The residue that stands out at this site is an aspartate on a strand of the target, a class IV adenylate cyclase from Planctomycetaceae (the chain used here may be just one domain of it). It offers a negative charge in the middle of a surface that also has greasy leucines, a few basic side chains and a stretch of loop. The binder is a nanobody. Every structure and every binding outcome below was computed, not measured, and any of it could be wrong.

Target sequence: MATSAGNLRCGQRKATDMTIEVEAKFPIPNPAMLIARAEELGIRFSETPVLEQDEYFNHPARDFRQTDEALRIRRTGDELILTWKGPRIDTVSKSRRELEAPFTVPQSDLESRLQDLTGILLALGFTQSGSVRKLRRSATLEFEGRLFHCSLDDVNGLPLHAELETLCEDSQQPDALQSLLRLARQLNLQQQERRSYLELVLTSVRDG
Starting nanobody: EVQLVESGGGLVQAGGSLRLSCVASGITLSDNYLAWYRQPPGNERDWVATIWNGREFYADSVKGRFTVSRDNAKNTLYLQMNSLEPEDTATYYCWDDFSNIWGQGTLVTVSS

Here is the predicted structure of the unmutated complex.
Amino acid sequence: MATSAGNLRCGQRKATDMTIEVEAKFPIPNPAMLIARAEELGIRFSETPVLEQDEYFNHPARDFRQTDEALRIRRTGDELILTWKGPRIDTVSKSRRELEAPFTVPQSDLESRLQDLTGILLALGFTQSGSVRKLRRSATLEFEGRLFHCSLDDVNGLPLHAELETLCEDSQQPDALQSLLRLARQLNLQQQERRSYLELVLTSVRDG
Amino acid sequence: EVQLVESGGGLVQAGGSLRLSCVASGITLSDNYLAWYRQPPGNERDWVATIWNGREFYADSVKGRFTVSRDNAKNTLYLQMNSLEPEDTATYYCWDDFSNIWGQGTLVTVSS
């Protein structure tokens, strides 16, 4: 999120200026077939998997389960990322308005900074609502003039999944969604999972 | 404190096998992401293999020849290396993602 200049813009963004994350998730019964198909399209997933550790938060005065929002702190490598996602904006995908604040810190500072960020949320009345840990292999590609992120995800307690996502402005969301669906079709990704990984993980714990 | 101790390296002829061990202390293997890396002479460290959540992950160069496994009771990560090639010659390291701690490494030399 780049701003041109001036302190008058800091903290004054309109809701319509928020980034839309256009995203779809797919269960992957045969990851070898997806990898082979992606390679035919010039998509190579990263060789080294990366661990993502997500802590999710809720608030008793604003129940995100009712509002369909998400608030999380993600640790990945030397980054901590505070993310808010708004309600899903369509019935086809997992598209949401999104705000992200990344923090790059030395590895020795990650734990203390994570504790501070968590502590700030707790002091404001948020509560931890769950966590998701996954190993992710990623690829990026341009498709129909858009930069897409593709991932293969191994989430604790779940079968393998793939995600496709792209970021856009509000006015672009319908076109971005159609581009995403066309890319998914070329990758032979068919049946979407619209529930979040957090929802799936929490359901898996109950069923176990 | 976190410590990782690798063992099992040595000199072996091409086509041979070795089994490496990484004994962890100060962390619980089942709760942490650990991985095998290797550093060929004069080169950077490259990821080799990981086991996580009951699934095994491998670099393309070692698939079908190496097997990663773990023993949670001994807090030990293993790397079984079969059909070794001279290109596998490297110092092999165990790495813990969270603490960014590496073991001392164990040297594997594969002669032709």

Numbering runs straight along each chain, not by an antibody scheme. The aspartate is D154. In the starting model the binder reached it with three CDR2 residues: W52, R55 and F57. W52 also covered the target's L51, R133, K134, L135 and N156, while R55 formed a salt bridge with D154 and packed on L160. Around that core, the binder's Y33 (CDR1) sat on the target's L51 and L135, its F98 (CDR3) on R75, its N100 (CDR3) on Q107, and its framework W47 on E47, T48 and P49. The binder's D60 sat close to the target's E47, a pairing of like charges, though its backbone also hydrogen-bonded there.

Each mutant below is compared with the parent, meaning the best design up to that point.

## Mutant 1: N53->A/D97->E

Taken on its own, the N53->A/D97->E mutant may well bind the target much less tightly than the parent, so neither swap was kept. N53, in CDR2, had only light contact with the target's D154, V155 and N156. D97, in CDR3, lightly touched L51 and R75. Neither new side chain could be placed reliably in the model, so there are no new contacts to read. One possible reason is that alanine gave up the polar amide of N53 beside a polar stretch of target. The pair doesn't show which swap did the harm.

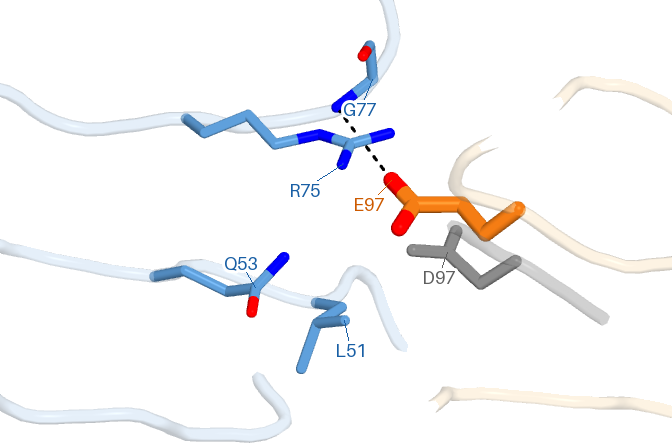
Close-up of the D97->E swap, with the old side chain in gray, the new one in orange and the target's L51, Q53, R75 and G77 in blue. The close-ups each come from a single predicted structure, whose polar contacts are dashed; the text counts only contacts that most of the models share.

## Mutant 2: L34->V/S99->N

L34->V/S99->N likely makes the nanobody a tighter binder than the parent, and both swaps were carried forward. L34, in CDR1, had no steady contact with the target, and neither did V34. S99, in CDR3, had none either, but N99 came into light contact with the target's R75 and Q107. Asparagine is larger than serine and still polar, which may have helped it reach two polar neighbors. That is a thin explanation, since the contact was slight and the swaps came together.

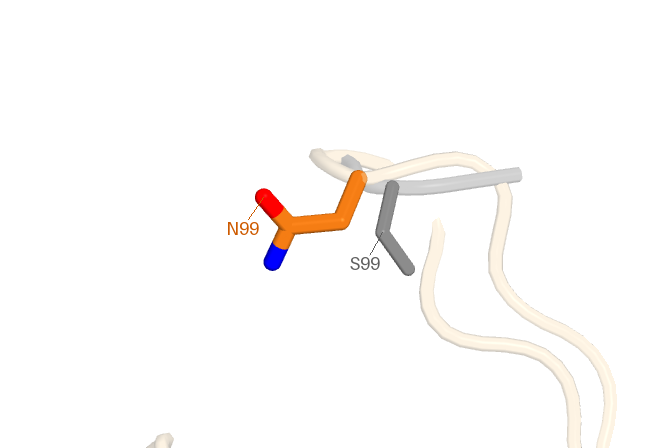
Close-up of the S99->N swap, where no target residue is close enough to be drawn.

## Mutant 3: T50->F/R55->I

Bearing the T50->F/R55->I swaps, the binder is predicted to hold the target far less strongly, and the parent stayed as it was. Both positions are in CDR2. T50 had brushed the target's P49 and L135, while R55 packed on D154 and L160 and paired its positive charge with D154. Neither replacement had a trustworthy position in the model. Isoleucine carries no charge, so losing the salt bridge to D154 is a plausible part of the damage. The bulkier F50 may have contributed too.

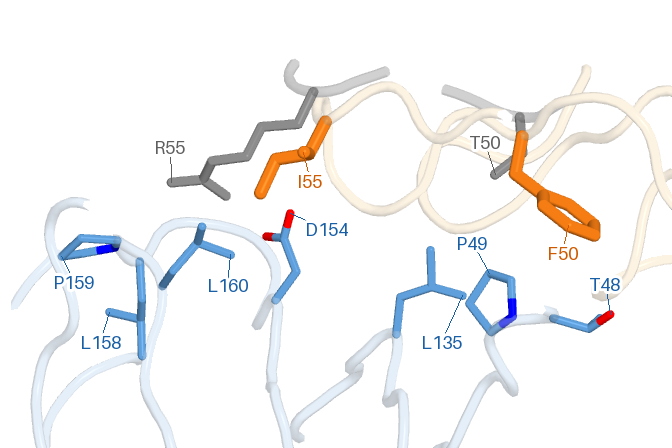
Close-up of R55->I and T50->F laid onto the parent's pose, with the target's T48, P49, L135, D154, L158, P159 and L160.

## Mutant 4: W52->Q/N99->S

The W52->Q/N99->S mutant, judged by itself, may well bind the target much less tightly than the parent, so it was dropped. In the parent, W52 in CDR2 lay against the target's L51, R133, K134, L135, D154 and N156, and its side chain hydrogen-bonded to the backbone of D154. N99->S undid the earlier CDR3 swap and its light touch on R75 and Q107. Neither new residue was placed with confidence. Glutamine lacks tryptophan's large aromatic surface, which probably matters where one side chain covers so much of the target, but the reversal at 99 can't be ruled out as a contributor.

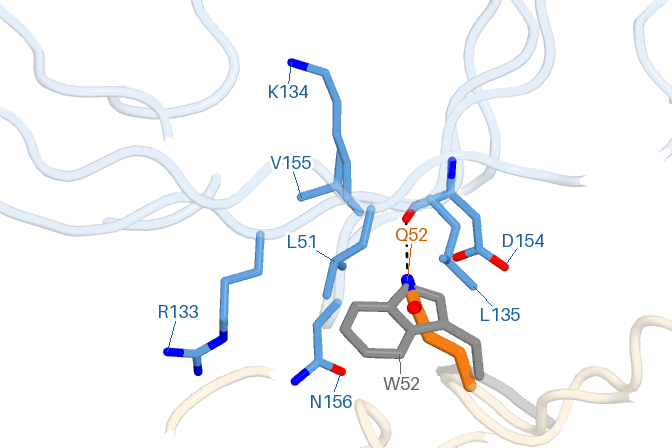
Close-up of the W52->Q swap, with the target's L51, R133, K134, L135, D154, V155 and N156.

## Mutant 5: Y58->L/N100->D

Y58->L/N100->D likely makes the nanobody a tighter binder than the parent, and both swaps joined it. Y58, in CDR2, had no steady contact with the target, and L58 had none either. At 100, in CDR3, both the old asparagine and the new aspartate packed on the target's Q107. The one recorded gain was elsewhere: the side chain of the binder's Y33 now hydrogen-bonded to the backbone of the target's P49. The contacts don't really explain the improvement, and nothing separates the two swaps.

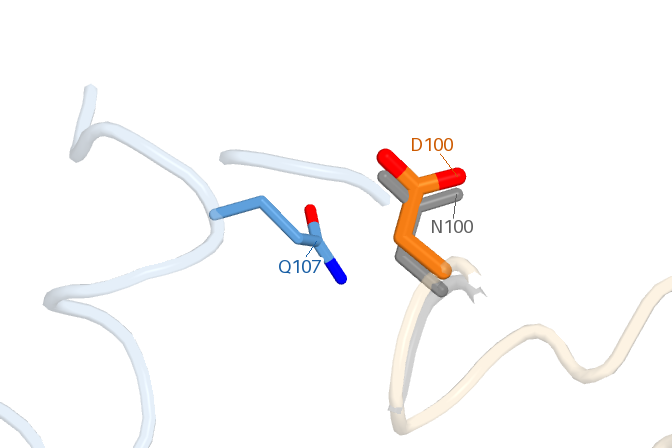
Close-up of the N100->D swap beside the target's Q107.

## Mutant 6: R55->Y/D100->G

With R55->Y/D100->G in place, the binder is predicted to bind the target far less strongly, so the parent was unchanged. R55 had its salt bridge with D154 and its packing on D154 and L160. D100, newly arrived in CDR3, had packed on Q107. Neither Y55 nor G100 was modelled reliably. Tyrosine is large and polar but has no positive charge to offer D154, which may be the main problem. Glycine also removed the whole side chain at 100, so the blame could be shared.

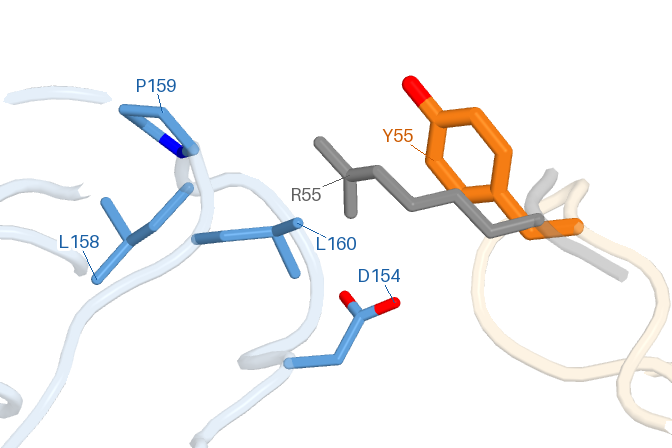
Close-up of the R55->Y swap, with the target's D154, L158, P159 and L160.

## Mutant 7: N53->T/D100->T

Considered alone, the N53->T/D100->T mutant may well bind the target much less tightly than the parent, and it was not kept. By this stage N53 was modelled as much busier than at the start. Its side chain hydrogen-bonded to D154 and to the backbones of V155, G157 and L158, and it packed on D154 and N156. T53 kept the hydrogen bond to D154 and the packing on N156 but lost the rest. Threonine has no amide, which may be why it couldn't hold the loop the same way. At 100, threonine still packed on Q107. F98 moved its packing from the target's R75 to Q53 and lost a backbone hydrogen bond to Q107, and Y33 lost its bond to P49. The binder's D60 gained packing on E47.

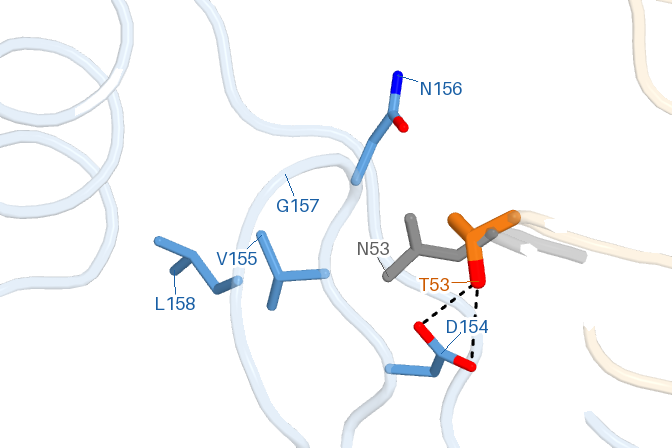
Close-up of the N53->T swap, with the target's D154, V155, N156, G157 and L158.

## Mutant 8: R55->G/F98->Y

R55->G/F98->Y likely makes the nanobody a much looser binder than the parent, so both swaps were discarded. G55 had no steady contact with the target, so the salt bridge and packing at D154 and the packing on L160 were gone. Y98 looked fine by comparison: it kept the packing on R75 and the backbone hydrogen bonds to R75 and Q107, and added a hydrogen bond to the target's E111. Glycine has no side chain to pair with D154, which is the likelier cause, though the mutant doesn't isolate it.

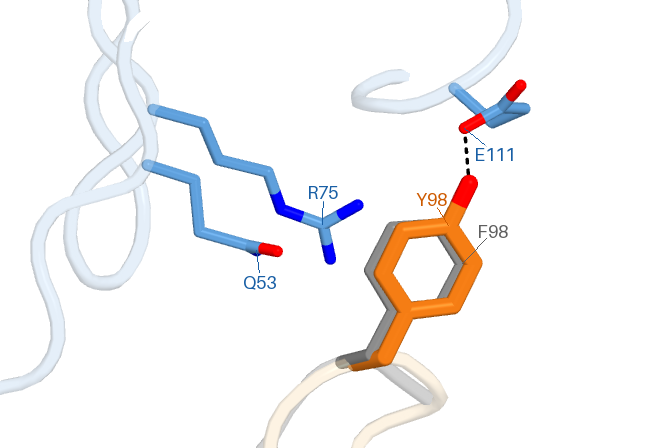
Close-up of the F98->Y swap, with the target's Q53, R75 and E111.

## Mutant 9: S30->A/Y33->R

Carrying S30->A/Y33->R, the binder is predicted to bind the target far less strongly, and the parent stood. Both residues are in CDR1. S30 had no steady contact. Y33 packed on the target's L51 and L135, and its side chain hydrogen-bonded to the backbone of P49. Neither replacement was placed reliably. Arginine puts a charge where an aromatic ring had rested on two leucines, which is a reasonable guess at the cause.

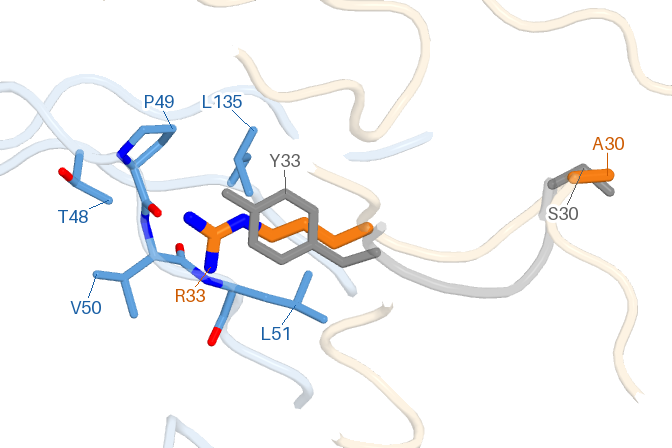
Close-up of Y33->R and S30->A laid onto the parent's pose, with the target's T48, P49, V50, L51 and L135.

## Mutant 10: R55->K/A59->P

The R55->K/A59->P mutant, on its own, may well bind the target less tightly than the parent, so it wasn't adopted. K55 kept the salt bridge with D154 but lost the packing on D154 and L160. At 59, also in CDR2, alanine and proline both made only light contact with the target's E47. Y33 lost its bond to the P49 backbone, and F98 lost its backbone bond to Q107. Lysine has the right charge but lacks arginine's broad, flat end group, which might account for the lost packing. Proline's rigidity could also have played a part.

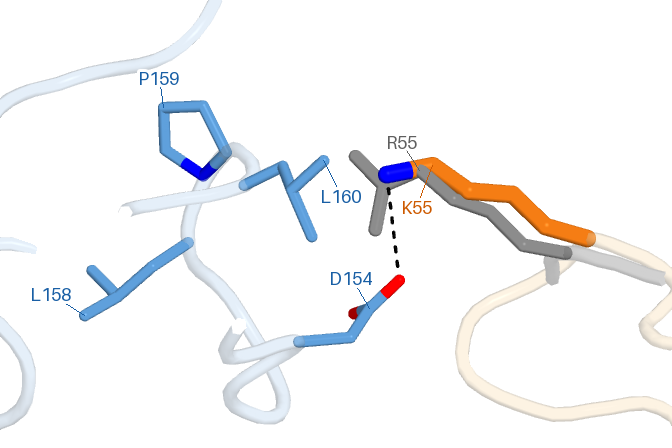
Close-up of the R55->K swap, with the target's D154, L158, P159 and L160.

## Mutant 11: W52->Q/F57->D

W52->Q/F57->D likely makes the nanobody a much looser binder than the parent, and neither swap went forward. W52 was again covering the target's L51, R133, K134, L135 and D154, with its side chain bonded to the D154 backbone. F57, in CDR2, packed on L135 and D154. Both new side chains lacked a dependable position. An aspartate at 57 would bring a negative charge toward D154, so repulsion is a fair suspicion, on top of the lost tryptophan.

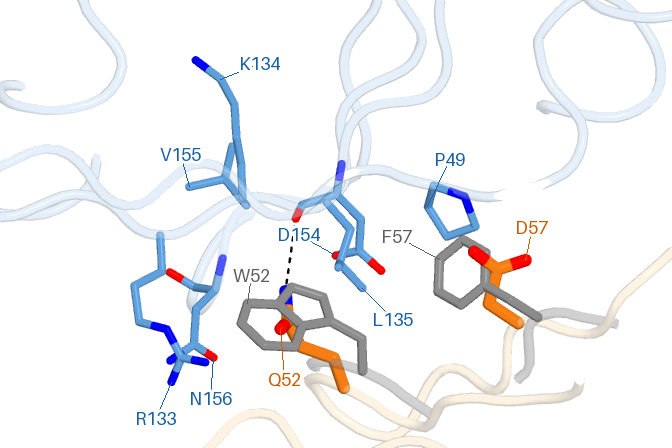
Close-up of W52->Q and F57->D, with the target's P49, R133, K134, L135, D154, V155 and N156.

## Mutant 12: T50->I/F98->N

Given T50->I/F98->N, the binder is predicted to bind the target far less strongly, so the parent remained. T50 had only light contact with P49 and L135. F98 packed on R75, and its backbone hydrogen-bonded to R75 and Q107. The model gave no reliable placement for either new residue. Asparagine is smaller than phenylalanine and not aromatic, so it probably couldn't replace the packing on R75. The effect of I50 can't be separated out.

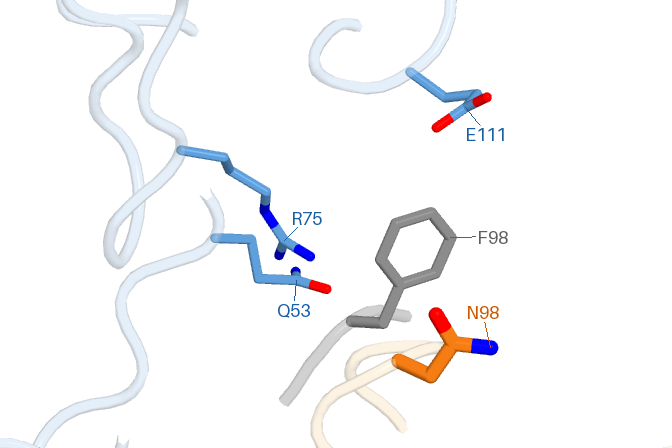
Close-up of F98->N laid onto the parent's pose, with the target's Q53, R75 and E111.

## Mutant 13: S30->Y/W52->Y

Taken by itself, the S30->Y/W52->Y mutant may well bind the target much less tightly than the parent, and it was set aside. Y30 had no steady contact, just like S30. Y52 still packed on L51, K134, L135 and D154, added N156, and its side chain hydrogen-bonded to N156 and to the backbone of R133. It lost the packing on R133 and the bond to the D154 backbone. Nearby, N53 lost its bonds to the backbones of G157 and L158, and Y33 its bond to P49. Tyrosine is aromatic but smaller than tryptophan, which may have unsettled the neighbors.

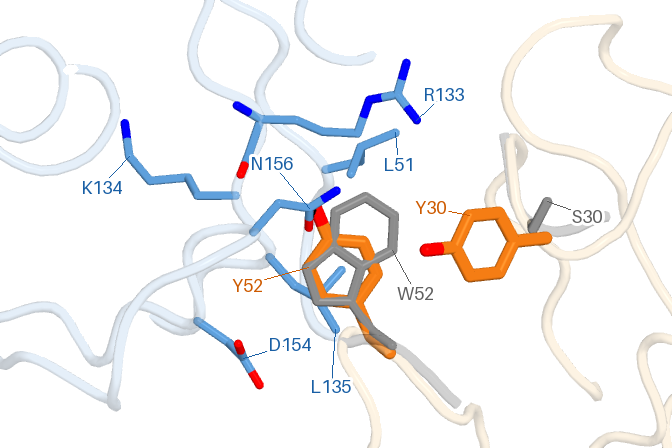
Close-up of W52->Y and S30->Y, with the target's L51, R133, K134, L135, D154 and N156.

## Mutant 14: W52->D/F98->E

W52->D/F98->E likely makes the nanobody a much looser binder than the parent, so both swaps were dropped. They removed the wide contact of W52 in CDR2 and the packing of F98 on R75 in CDR3. Neither acidic replacement was placed reliably, so E98 can't be credited with pairing to R75, tempting as the charges look. The likeliest reason is that a short aspartate can't cover what the tryptophan did.

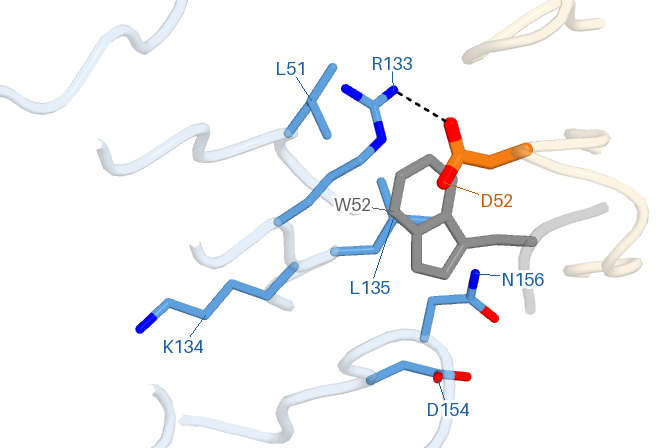
Close-up of the W52->D swap, with the target's L51, R133, K134, L135, D154 and N156.

## Mutant 15: S30->E/F57->Y

With S30->E/F57->Y, the binder is predicted to bind the target more strongly, and both swaps entered the parent. Y57 kept the packing on L135 and D154 and added a hydrogen bond to D154. E30 had no steady contact, as with S30. The binder's D60 gained packing on E47, while Y33 lost its bond to P49 and F98 its backbone bond to Q107. Tyrosine keeps the aromatic ring and adds a polar hydroxyl, which suits a spot between a leucine and an aspartate. That probably helped, though E30's share is unknown.

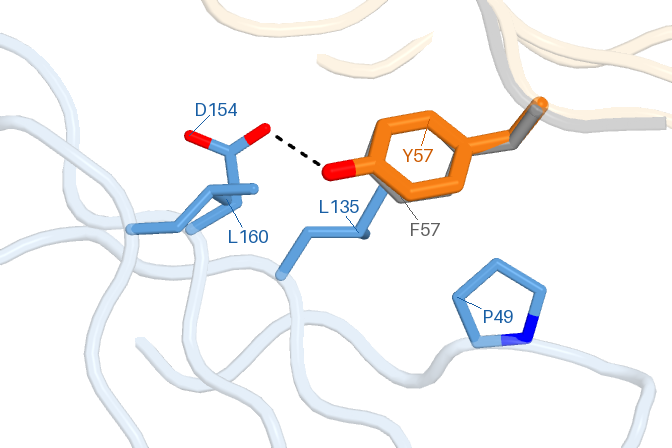
Close-up of the F57->Y swap, with the target's P49, L135, D154 and L160.

## Mutant 16: Y57->F/F98->P

The Y57->F/F98->P mutant, taken alone, may well bind the target less tightly than the parent, so it was rejected. F57 kept the packing on L135 and D154 but lost the hydrogen bond to D154. P98 kept the backbone hydrogen bond to R75, but packed on L51 instead of R75. Losing the tyrosine hydroxyl fits the drop, but so does losing the aromatic ring at 98.

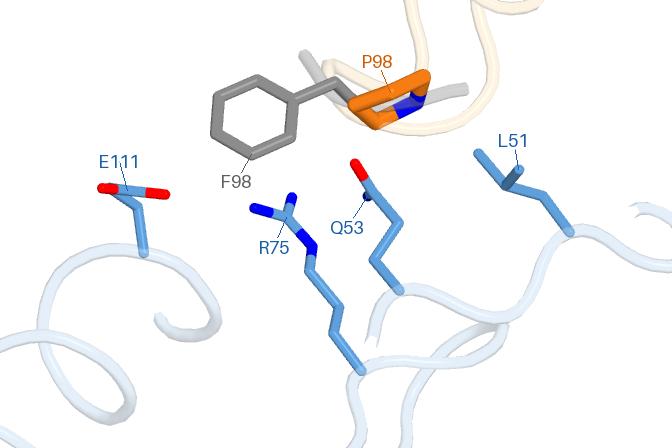
Close-up of the F98->P swap, with the target's L51, Q53, R75 and E111.

## The final design

Final nanobody: EVQLVESGGGLVQAGGSLRLSCVASGITLEDNYVAWYRQPPGNERDWVATIWNGREYLADSVKGRFTVSRDNAKNTLYLQMNSLEPEDTATYYCWDDFNDIWGQGTLVTVSS

The overall best was the parent left by S30->E/F57->Y. It carried L34->V, S99->N, Y58->L, N100->D, S30->E and F57->Y, and was predicted to bind far more strongly than the starting design. Its modelled interface was confident.

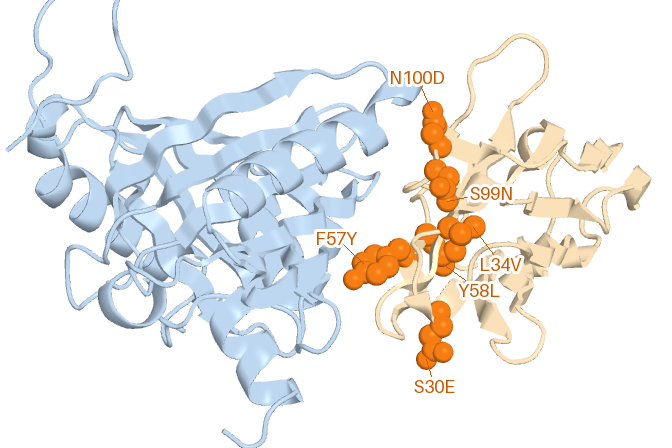
The whole final complex, with the target in pale blue, the binder in pale orange and the side chains that differ from the start as orange spheres.

## What this target wants from a binder

The predictions favor a CDR2 built around D154. Position 52 did best as tryptophan: glutamine, tyrosine and aspartate all fared much worse. Position 55 favored arginine, for both charge and packing. Lysine kept the charge and was less damaging than isoleucine, tyrosine or glycine, but still a step back. Position 53 favored asparagine over alanine or threonine, and 57 an aromatic ring, preferably tyrosine, with an acid there best avoided.

Outside CDR2, the predictions favor keeping an aromatic Y33 over the leucines and F98 against R75. Tyrosine at 98 kept its contacts, so its failure may belong to R55->G. Aspartate at 100 is favored, but its contacts don't say why. The swaps at 30, 34 and 58 came along with improvements without steadily touching the target, so they offer no contact lesson.

Every mutant changed two residues at once, so all of these preferences are leanings. W47, D31 and D60 were never varied, and D60's closeness to the target's E47 remains an open question.